The target was a bacterial MIP18 family-like domain-containing protein.

Target sequence: MRTELNEVEKRVVEELKKVKDPETGSDIVSLGLVYGMTIEGSYAEIWVSFARRLNVCPFCKAIGWTMIDKITRDIVARLEAMGFRRIKVVESINPSIAYYGGEEEG

Starting nanobody, numbered sequentially along the chain: EVQLVESGGGLVQAGGSLRLSCAASGSISSEDLRGWYRQAPGKQRVVVASIDTDGSTEYSNSVKGRFTISRDNAKNTVYLQMNSLKPEDTAVYYCWLTLDNLKQYWGQGTQVTVSS

Folding the sequences together gives this model.
């Protein structure tokens, strides 16, 4: 039997499905932009695959960063509303890239 | 319950090789096994190698050409062949999987120590 999500984890997935990519209108889970999640108590860490999207179109880099910022802020706002007190949003394949919650973010 | 068991770590001289194994058990499919990351003391976790559901692989720049990830779907096992090891490769290495419901699991890690 596969391990079922607990109620908190289910709510996180449902909230992530509400986060839309502004260019396509589709949610980030359906688009495969969410690579995974780790939830421990009041800690949430969301692994995202944004780097490949930035490199698809060289002319889209400036727009891509605006999109990434909007998506990241939406993720964080939703998780904060759920009561998470420590939140990270990190790049799945480019080590040490944190879109939120990195060591130098204040 | 999903369990991941890493093996193959140890102490090795610079320039040497190790092969890490990660066997998964529980309600998983072999395609859930996604790769390896490492964490050195006082540093952030870094993905070193990943393998997608279609078998496509990716590597961090620091390990390209030296490390090779592979997956044996029949055994629910992912491997990391590490060649030409350097002291900066010293870390605890973790395998991970991500289920289609997005939940991630990791092993307890295996220590790799590379002496000069």
């Amino acid at each position: 039997m596969r391990t079922e999500l607990n109620e908190v984890e289910k709510r996180v997935v449902e909230e992530l499905k509400k986060v839309k990519d502004p260019e396509t209108g589709s949610d980030i889970v359906s688009l495969g932009l969410v690579y995974g999640m780790t939830i421990e108590g009041s800690y949430a860490e969301i692994w995202v695959s944004f780097a490949r999207r930035l490199n698809v179109c060289p002319f889209c880099k400036a727009i891509g960063w605006t999109m990434i910022d909007k998506i990241t802020r939406d993720i964080v706002a939703r998780l904060e509303a759920m009561g998470f007190r420590r939140i990270k949003v990190v790049e799945s394949i480019n080590p040490s890239i944190a879109y939120y919650g990195g060591e130098e973010e204040g | 319950e999903v369990q991941l068991v890493e093996s193959g770590g140890g102490l090795v001289q610079a320039g040497g090789s190790l092969r890490l194994s990660c066997a998964a058990s529980g309600s998983i499919s072999s395609e859930d096994l996604r790769g390896w990351y490492r964490q050195a003391p006082g540093k952030q976790r870094v993905v070193v190698a990943s393998i997608d559901t279609d078998g496509s692989t990716e590597y961090s720049n620091s390990v390209k050409g030296r490390f090779t990830i592979s997956r044996d779907n029949a055994k629910n096992t992912v491997y990391l062949q590490m060649n030409s090891l350097k002291p900066e490769d010293t870390a605890v290495y973790y395998c991970w999987l991500t289920l289609d419901n997005l939940k991630q699991y990791w092993g307890q890690g295996t220590q790799v120590t590379v002496s000069s």

All structures and binding outcomes here were predicted computationally, and none was measured by experiment.

The first design carried K103Y in CDR3, and the predicted consequence was weaker binding. The binder's Lys103 had lain against target Leu5 and Glu9, forming a salt bridge with the latter. Tyrosine cannot supply that positive charge, which may explain the decline, although the variant could not be placed reliably enough to check. The starting sequence remained the baseline.

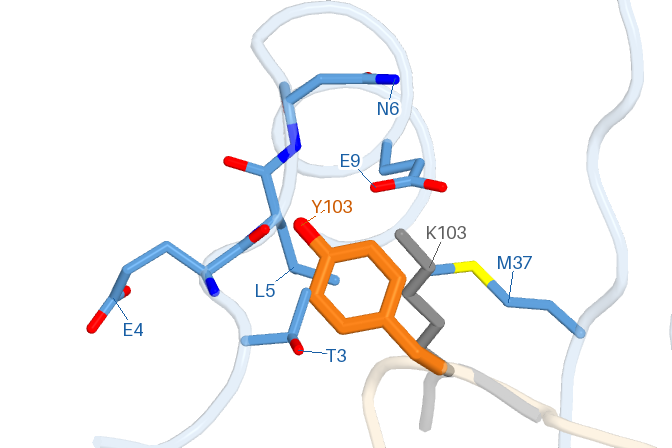
K103Y, overlaid on the earlier pose near target Leu5 and Glu9, with the old side chain gray, the new one orange and target residues blue. In every panel, a dashed line is a polar contact in that particular model; some don't hold up in repeat predictions, and the text doesn't count them.

Together, D32R in CDR1 and Q104I in CDR3 were expected to improve binding. The binder's Asp32 had formed a salt bridge with target Arg2, whereas Arg32 found no consistent partner at this stage. Ile104 kept the glutamine's contacts with target Gly36, Met37 and Trp47, including the backbone hydrogen bond to Met37, and traded a hydrogen bond to Thr38 for packing against Tyr35. The pose shifted, and the binder's Glu1 and Val2 engaged the target's N-terminus. A nonpolar side chain plausibly suited the aromatic surroundings of position 104, but neither substitution could be credited alone. Both entered the baseline.

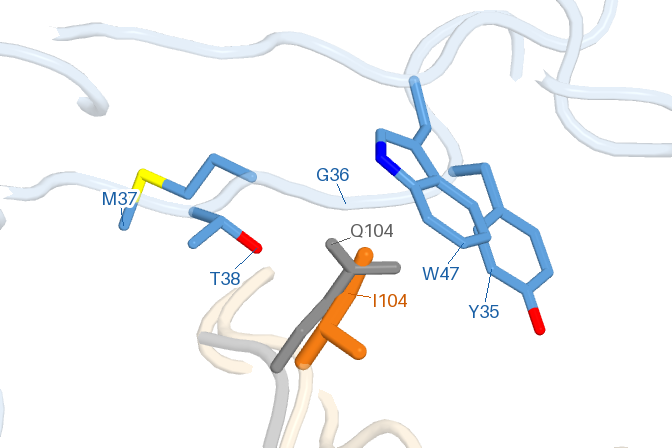
Q104I beside target Tyr35, Gly36, Met37, Thr38 and Trp47.

Carrying N101W in CDR3, the binder was predicted to bind less well than the baseline. Its Asn101 had hydrogen-bonded to the backbone of target Thr3 and rested against Leu5. No dependable pose emerged with tryptophan, whose large ring may have been unable to reproduce that compact polar contact. Asparagine was retained.

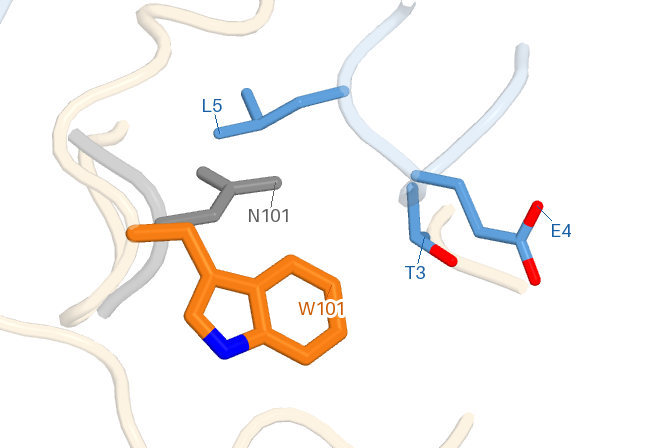
N101W near target Thr3, Glu4 and Leu5.

For S56R in CDR2, computed affinity showed no real departure from the baseline. Neither serine nor arginine made lasting contact with the target, so the added length and charge apparently had nothing to act on. The substitution was not kept.

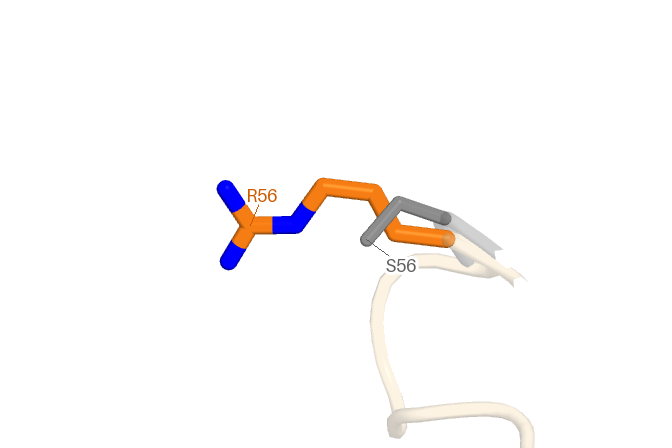
S56R, with the old binder overlaid on the new pose and no target residue close enough to draw.

The modelled consequence of L102M in CDR3 was stronger binding. The binder's Leu102 had touched target Val13 and Val29 while its backbone hydrogen-bonded to that of Met37. Methionine preserved these interactions and also reached Val34. Its longer, more flexible chain probably fitted this cluster of valines better, even though the binder's Ile104 lost its own backbone bond to target Met37. Met102 joined the baseline.

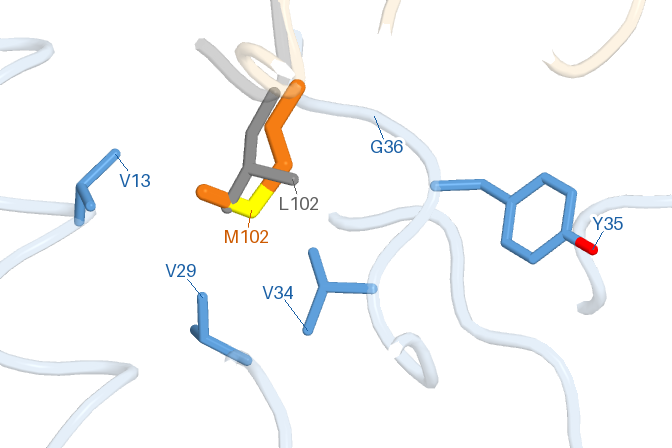
L102M among target Val13, Val29 and Val34.

The pair S27Y in CDR1 and S50L in CDR2 was expected to weaken binding greatly. The binder's Ser27 had no regular contact in the baseline, but Ser50 sat against target Ile93 and hydrogen-bonded to its backbone. Leucine would remove the hydroxyl and add bulk there, making it a plausible cause. However, the variant's placement was uncertain and the tyrosine's effect could not be separated. Both serines stayed.

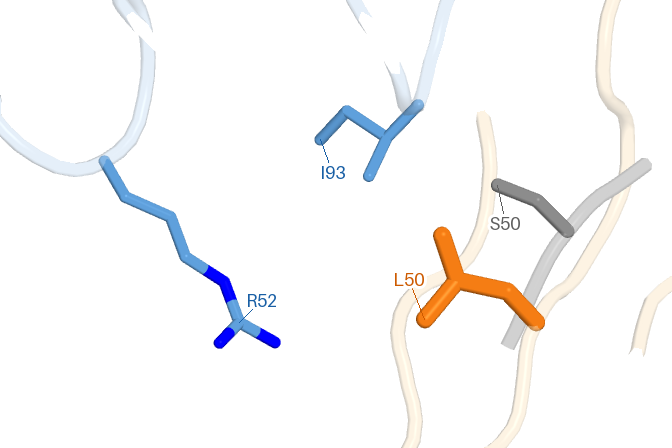
S50L near target Arg52 and Ile93.

With T98I in CDR3, the binder was predicted to be severely impaired relative to the baseline. Its Thr98 had contacted target Tyr35 and Trp47, while isoleucine held only Tyr35. The pose moved, and the binder's Arg32, which by now reached target Tyr35 and the backbone of Gly32 and Val34, lost those interactions. The larger side chain may have disturbed how the binder was seated, so threonine was kept.

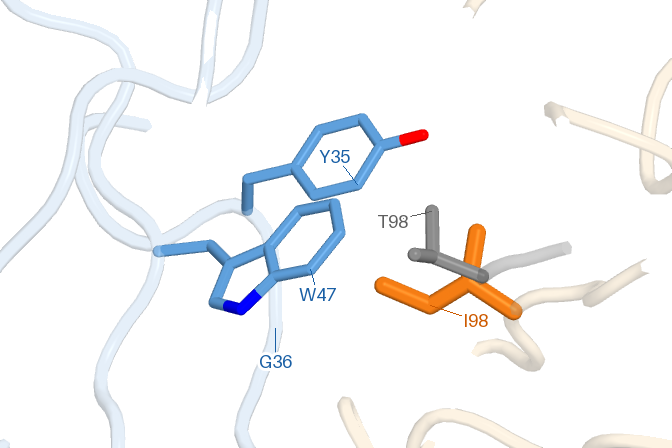
T98I beside target Tyr35, Gly36 and Trp47.

For L33D in CDR1 combined with D100E in CDR3, predicted affinity fell far below the baseline. The binder's Leu33 had nestled against target Tyr35, Ser92 and Ile93, whereas Asp100 no longer had a stable partner. The variant gave no trustworthy pose. Burying a carboxylate on a largely nonpolar patch seemed the likelier problem, though the pairing left this unproven. Neither substitution was adopted.

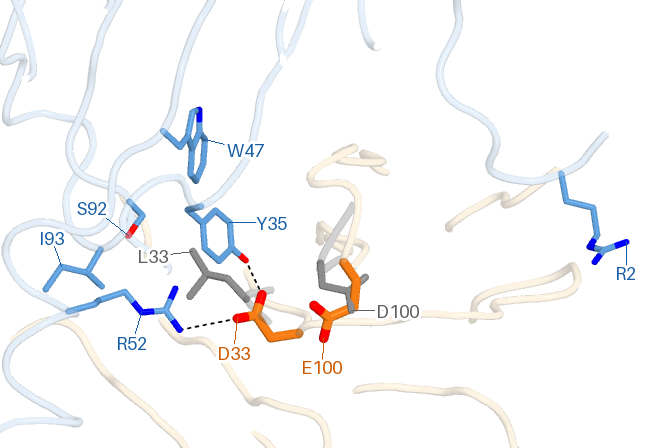
L33D and D100E, with target residues including Arg2, Tyr35, Ser92 and Ile93.

E58F in CDR2 had the predicted effect of strengthening binding. Both glutamate and phenylalanine lay against target Ile93 and Asn94, so the gain probably came from covering that loop with a broad nonpolar ring in place of a charge. Elsewhere, the binder's Asp52 gained packing against target Tyr35. Some contacts lapsed, including the salt bridge from framework Arg45 to target Glu45, but the design became the baseline.

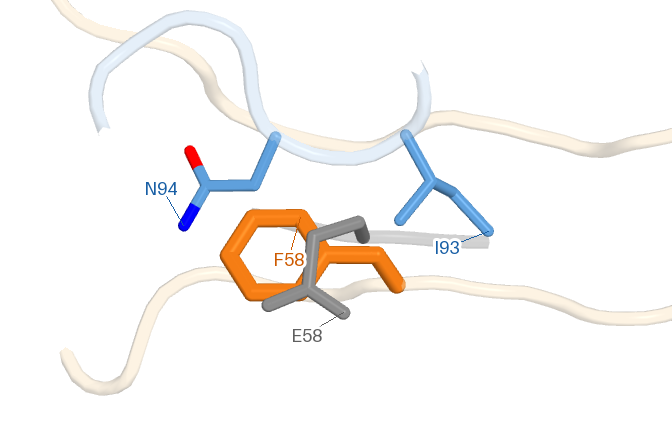
E58F against target Ile93 and Asn94.

L33R together with D100E was expected to weaken binding sharply. In the binder, Arg33 kept the leucine's contact with target Ile93 but not those with Tyr35 and Ser92, and Glu100, like the aspartate, had no steady partner. The binder's Asp52 also lost its hydrogen bond and packing with target Tyr35. New contacts with target Met1, Thr3 and Trp47 apparently did not compensate, and the baseline stood.

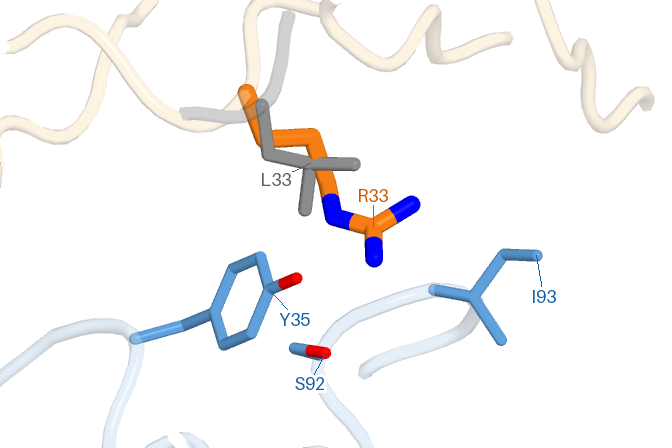
L33R near target Tyr35, Ser92 and Ile93.

Carrying T57I in CDR2 and N101W, the binder was modelled as binding far more weakly. Its Thr57 had only grazed target Ile93, and isoleucine made no persistent contact. Trp101 leaned on target Arg2 but gave up the hydrogen bond to the Thr3 backbone. The bond between binder Val2 and target Met1 disappeared, as did the salt bridge between binder Lys103 and target Glu9. This agreed with the earlier result for N101W, although T57I may have contributed. Both were discarded.

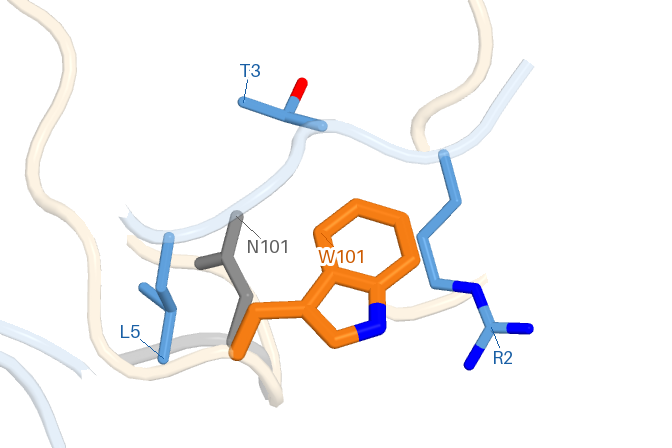
N101W beside target Arg2, Thr3 and Leu5.

For L33R alone, computed affinity showed a steep decline from the baseline. The arginine again kept only Ile93 of the leucine's target partners, and it brought a positive charge close to target Arg52. The binder's Ser50 lost its hydrogen bond to the target Ile93 backbone, and its Asp52 let go of target Tyr35. L33R was therefore sufficient for a large predicted loss without D100E, and the results with both charges suggested that this site needed a nonpolar side chain. Leucine stayed.

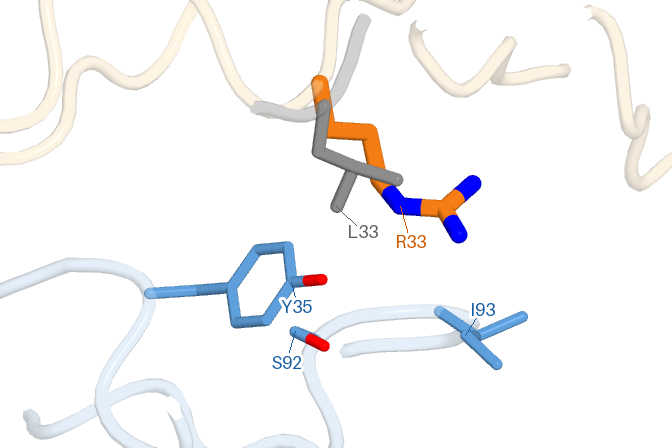
L33R with target Tyr35, Ser92 and Ile93.

The predicted consequence of F58I was weaker binding. The binder's isoleucine touched the same target residues, Ile93 and Asn94, so the contacts alone did not explain the difference. Since phenylalanine had also outperformed glutamate, its size or flat aromatic face may have mattered in addition to its hydrophobicity. Phe58 was retained.

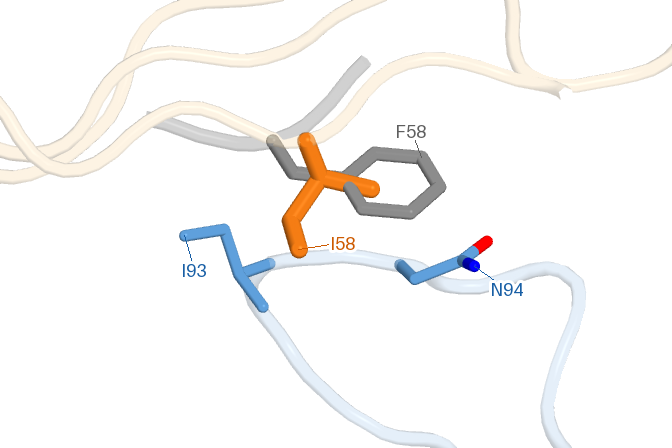
F58I against target Ile93 and Asn94.

L33R paired with Y105F in CDR3 was expected to reduce binding substantially. Once more the binder's Arg33 lost target Tyr35 and Ser92, and the hydrogen bonds from binder Ser50 and Asp52 to target Ile93 and Tyr35 were broken. Phe105 spread across target Met1, Arg2 and Thr3 but lacked the tyrosine's hydrogen bond to the Arg2 backbone. The outcome resembled that of L33R alone, and the baseline was unchanged.

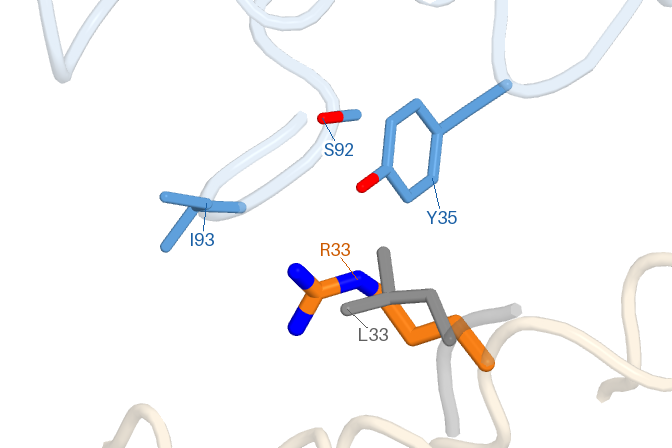
L33R beside target Tyr35, Ser92 and Ile93.

With T98I and Y105F together, the binder fell below the baseline in predicted binding. This time its Ile98 kept target Tyr35 and Trp47 and added Gly36, while Phe105 again exchanged a hydrogen bond for wider packing. However, binder Arg32 lost its bond to the target Val34 backbone, binder Leu33 left target Ile93, and binder Met102 left target Val29. Both designs containing Ile98 thus disturbed Arg32, suggesting that the extra bulk unsettled nearby contacts even when its own were intact. The pair was set aside.

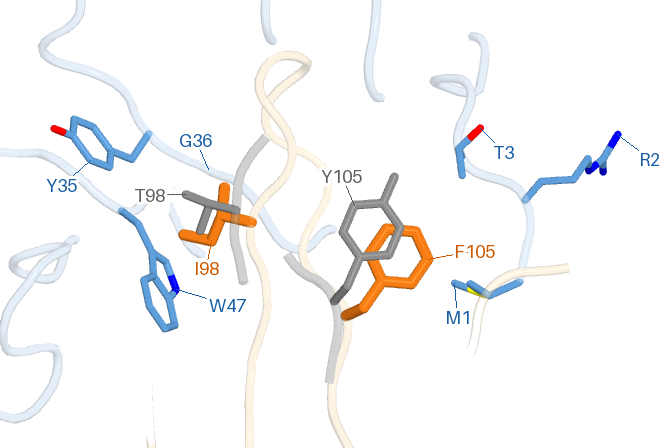
Y105F and T98I with target Met1, Arg2, Thr3, Tyr35, Gly36 and Trp47.

For Y105F by itself, computed affinity also declined. The binder's Tyr105 had rested against target Met1 and hydrogen-bonded to the Arg2 backbone. Phenylalanine touched Met1, Arg2 and Thr3 without making that bond, and binder Thr98 lost contact with target Tyr35. Because the two side chains differ only by a hydroxyl, the polar anchor was probably worth more than the added packing. Tyrosine was kept.

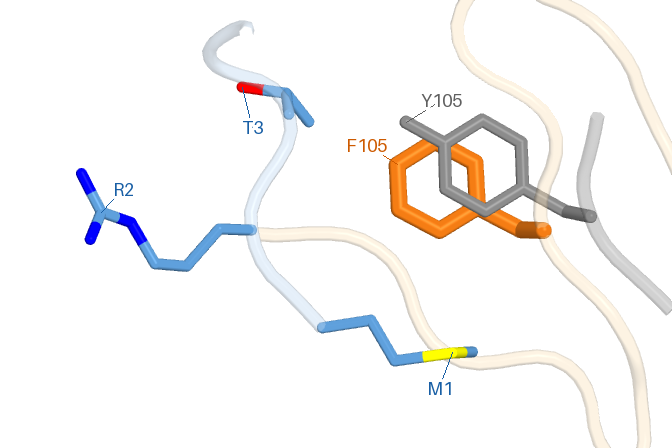
Y105F beside target Met1, Arg2 and Thr3.

The modelled consequence of D52N in CDR2 together with I104F was much weaker binding. The binder's Asp52 had packed against and hydrogen-bonded to target Tyr35 while forming a salt bridge with target Arg52. Neutral asparagine merely brushed these residues and Ile93. Phe104 kept the isoleucine's target partners, Gly36, Met37 and Trp47, but binder Thr98 lost Tyr35 and Trp47. Either the missing charge or crowding by the ring could have been responsible, and neither substitution was carried forward.

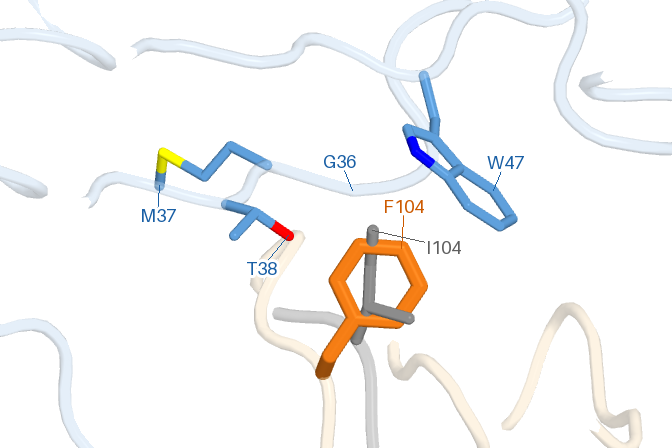
I104F beside target Gly36, Met37, Thr38 and Trp47.

R32S in CDR1 with D54Y in CDR2 was expected to weaken binding markedly. The binder's Arg32 had hydrogen-bonded to the backbone of target Gly32 and Val34 and lain against Gly32 and Tyr35. Serine, presumably too short, held none of these contacts. Tyr54 packed against target Arg52, which the aspartate had scarcely reached, while binder Asp52 lost its hold on target Tyr35. Removing the arginine was a plausible cause, though it was not tested alone. The baseline was kept.

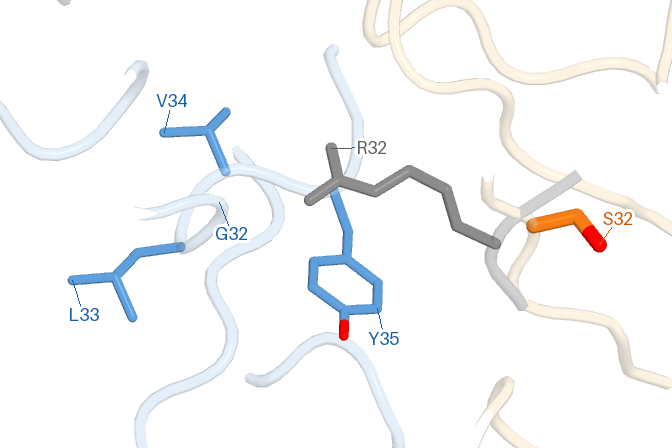
R32S near target Gly32, Leu33, Val34 and Tyr35.

Carrying T53S in CDR2, the binder was essentially unchanged in predicted binding. Neither side chain engaged the target consistently, and removing a methyl group apparently mattered little, although binder Thr98 lost its contact with target Tyr35. The substitution was not adopted.

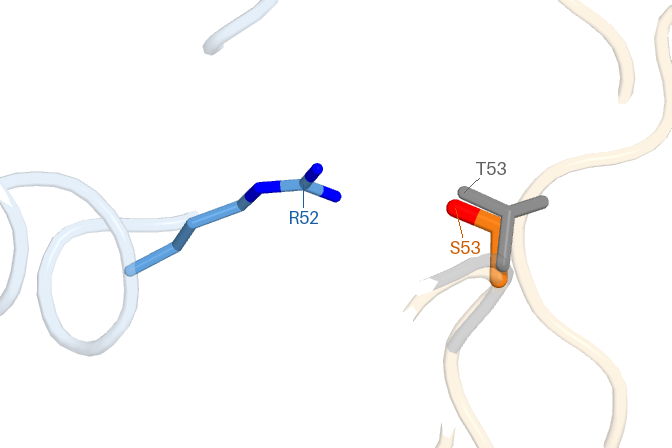
T53S near target Arg52.

The best design overall carried D32R, E58F, L102M and Q104I. It was predicted to bind far better than the starting nanobody, with moderate confidence in the modelled interface.

Final sequence: EVQLVESGGGLVQAGGSLRLSCAASGSISSERLRGWYRQAPGKQRVVVASIDTDGSTFYSNSVKGRFTISRDNAKNTVYLQMNSLKPEDTAVYYCWLTLDNMKIYWGQGTQVTVSS

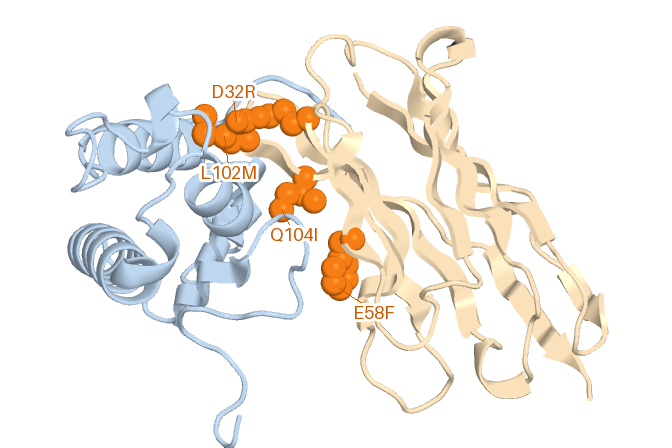
The final complex, with the target pale blue, the binder pale orange and the side chains that differ from the start shown as orange spheres.

Taken together, the predictions favored a binder that covered the target's nonpolar surfaces with well-fitted side chains. Methionine at binder position 102 suited target Val13, Val29 and Val34, and phenylalanine at 58 suited Ile93 and Asn94. Leucine at 33 bridged target Tyr35 and Ile93, while the binder's Trp96, compact Thr98 and Ile104 lay against target Trp47.

The predictions also favored polar groups with specific partners. Around target Tyr35, these were the binder's long Arg32 reaching the backbone of Gly32 and Val34, its small Ser50 bonding to the Ile93 backbone, and its acidic Asp52 pairing with Tyr35 and Arg52. The support for these residues, as for Ile104, came from contacts and paired substitutions only. Near the target's N-terminus, the binder's Asn101 and the hydroxyl of Tyr105 held the backbone, and Lys103 supplied a positive charge opposite target Glu9.

The changes to avoid, by these predictions, were a charge at binder position 33, extra bulk at 98 or 101, a smaller aliphatic side chain in place of the ring at 58, and loss of the charge at 103 or the hydroxyl at 105. The substitutions tried at 53 and 56, which lay off the interface, made little difference. Added packing generally did not raise predicted affinity when it came at the cost of the contacts around target Tyr35.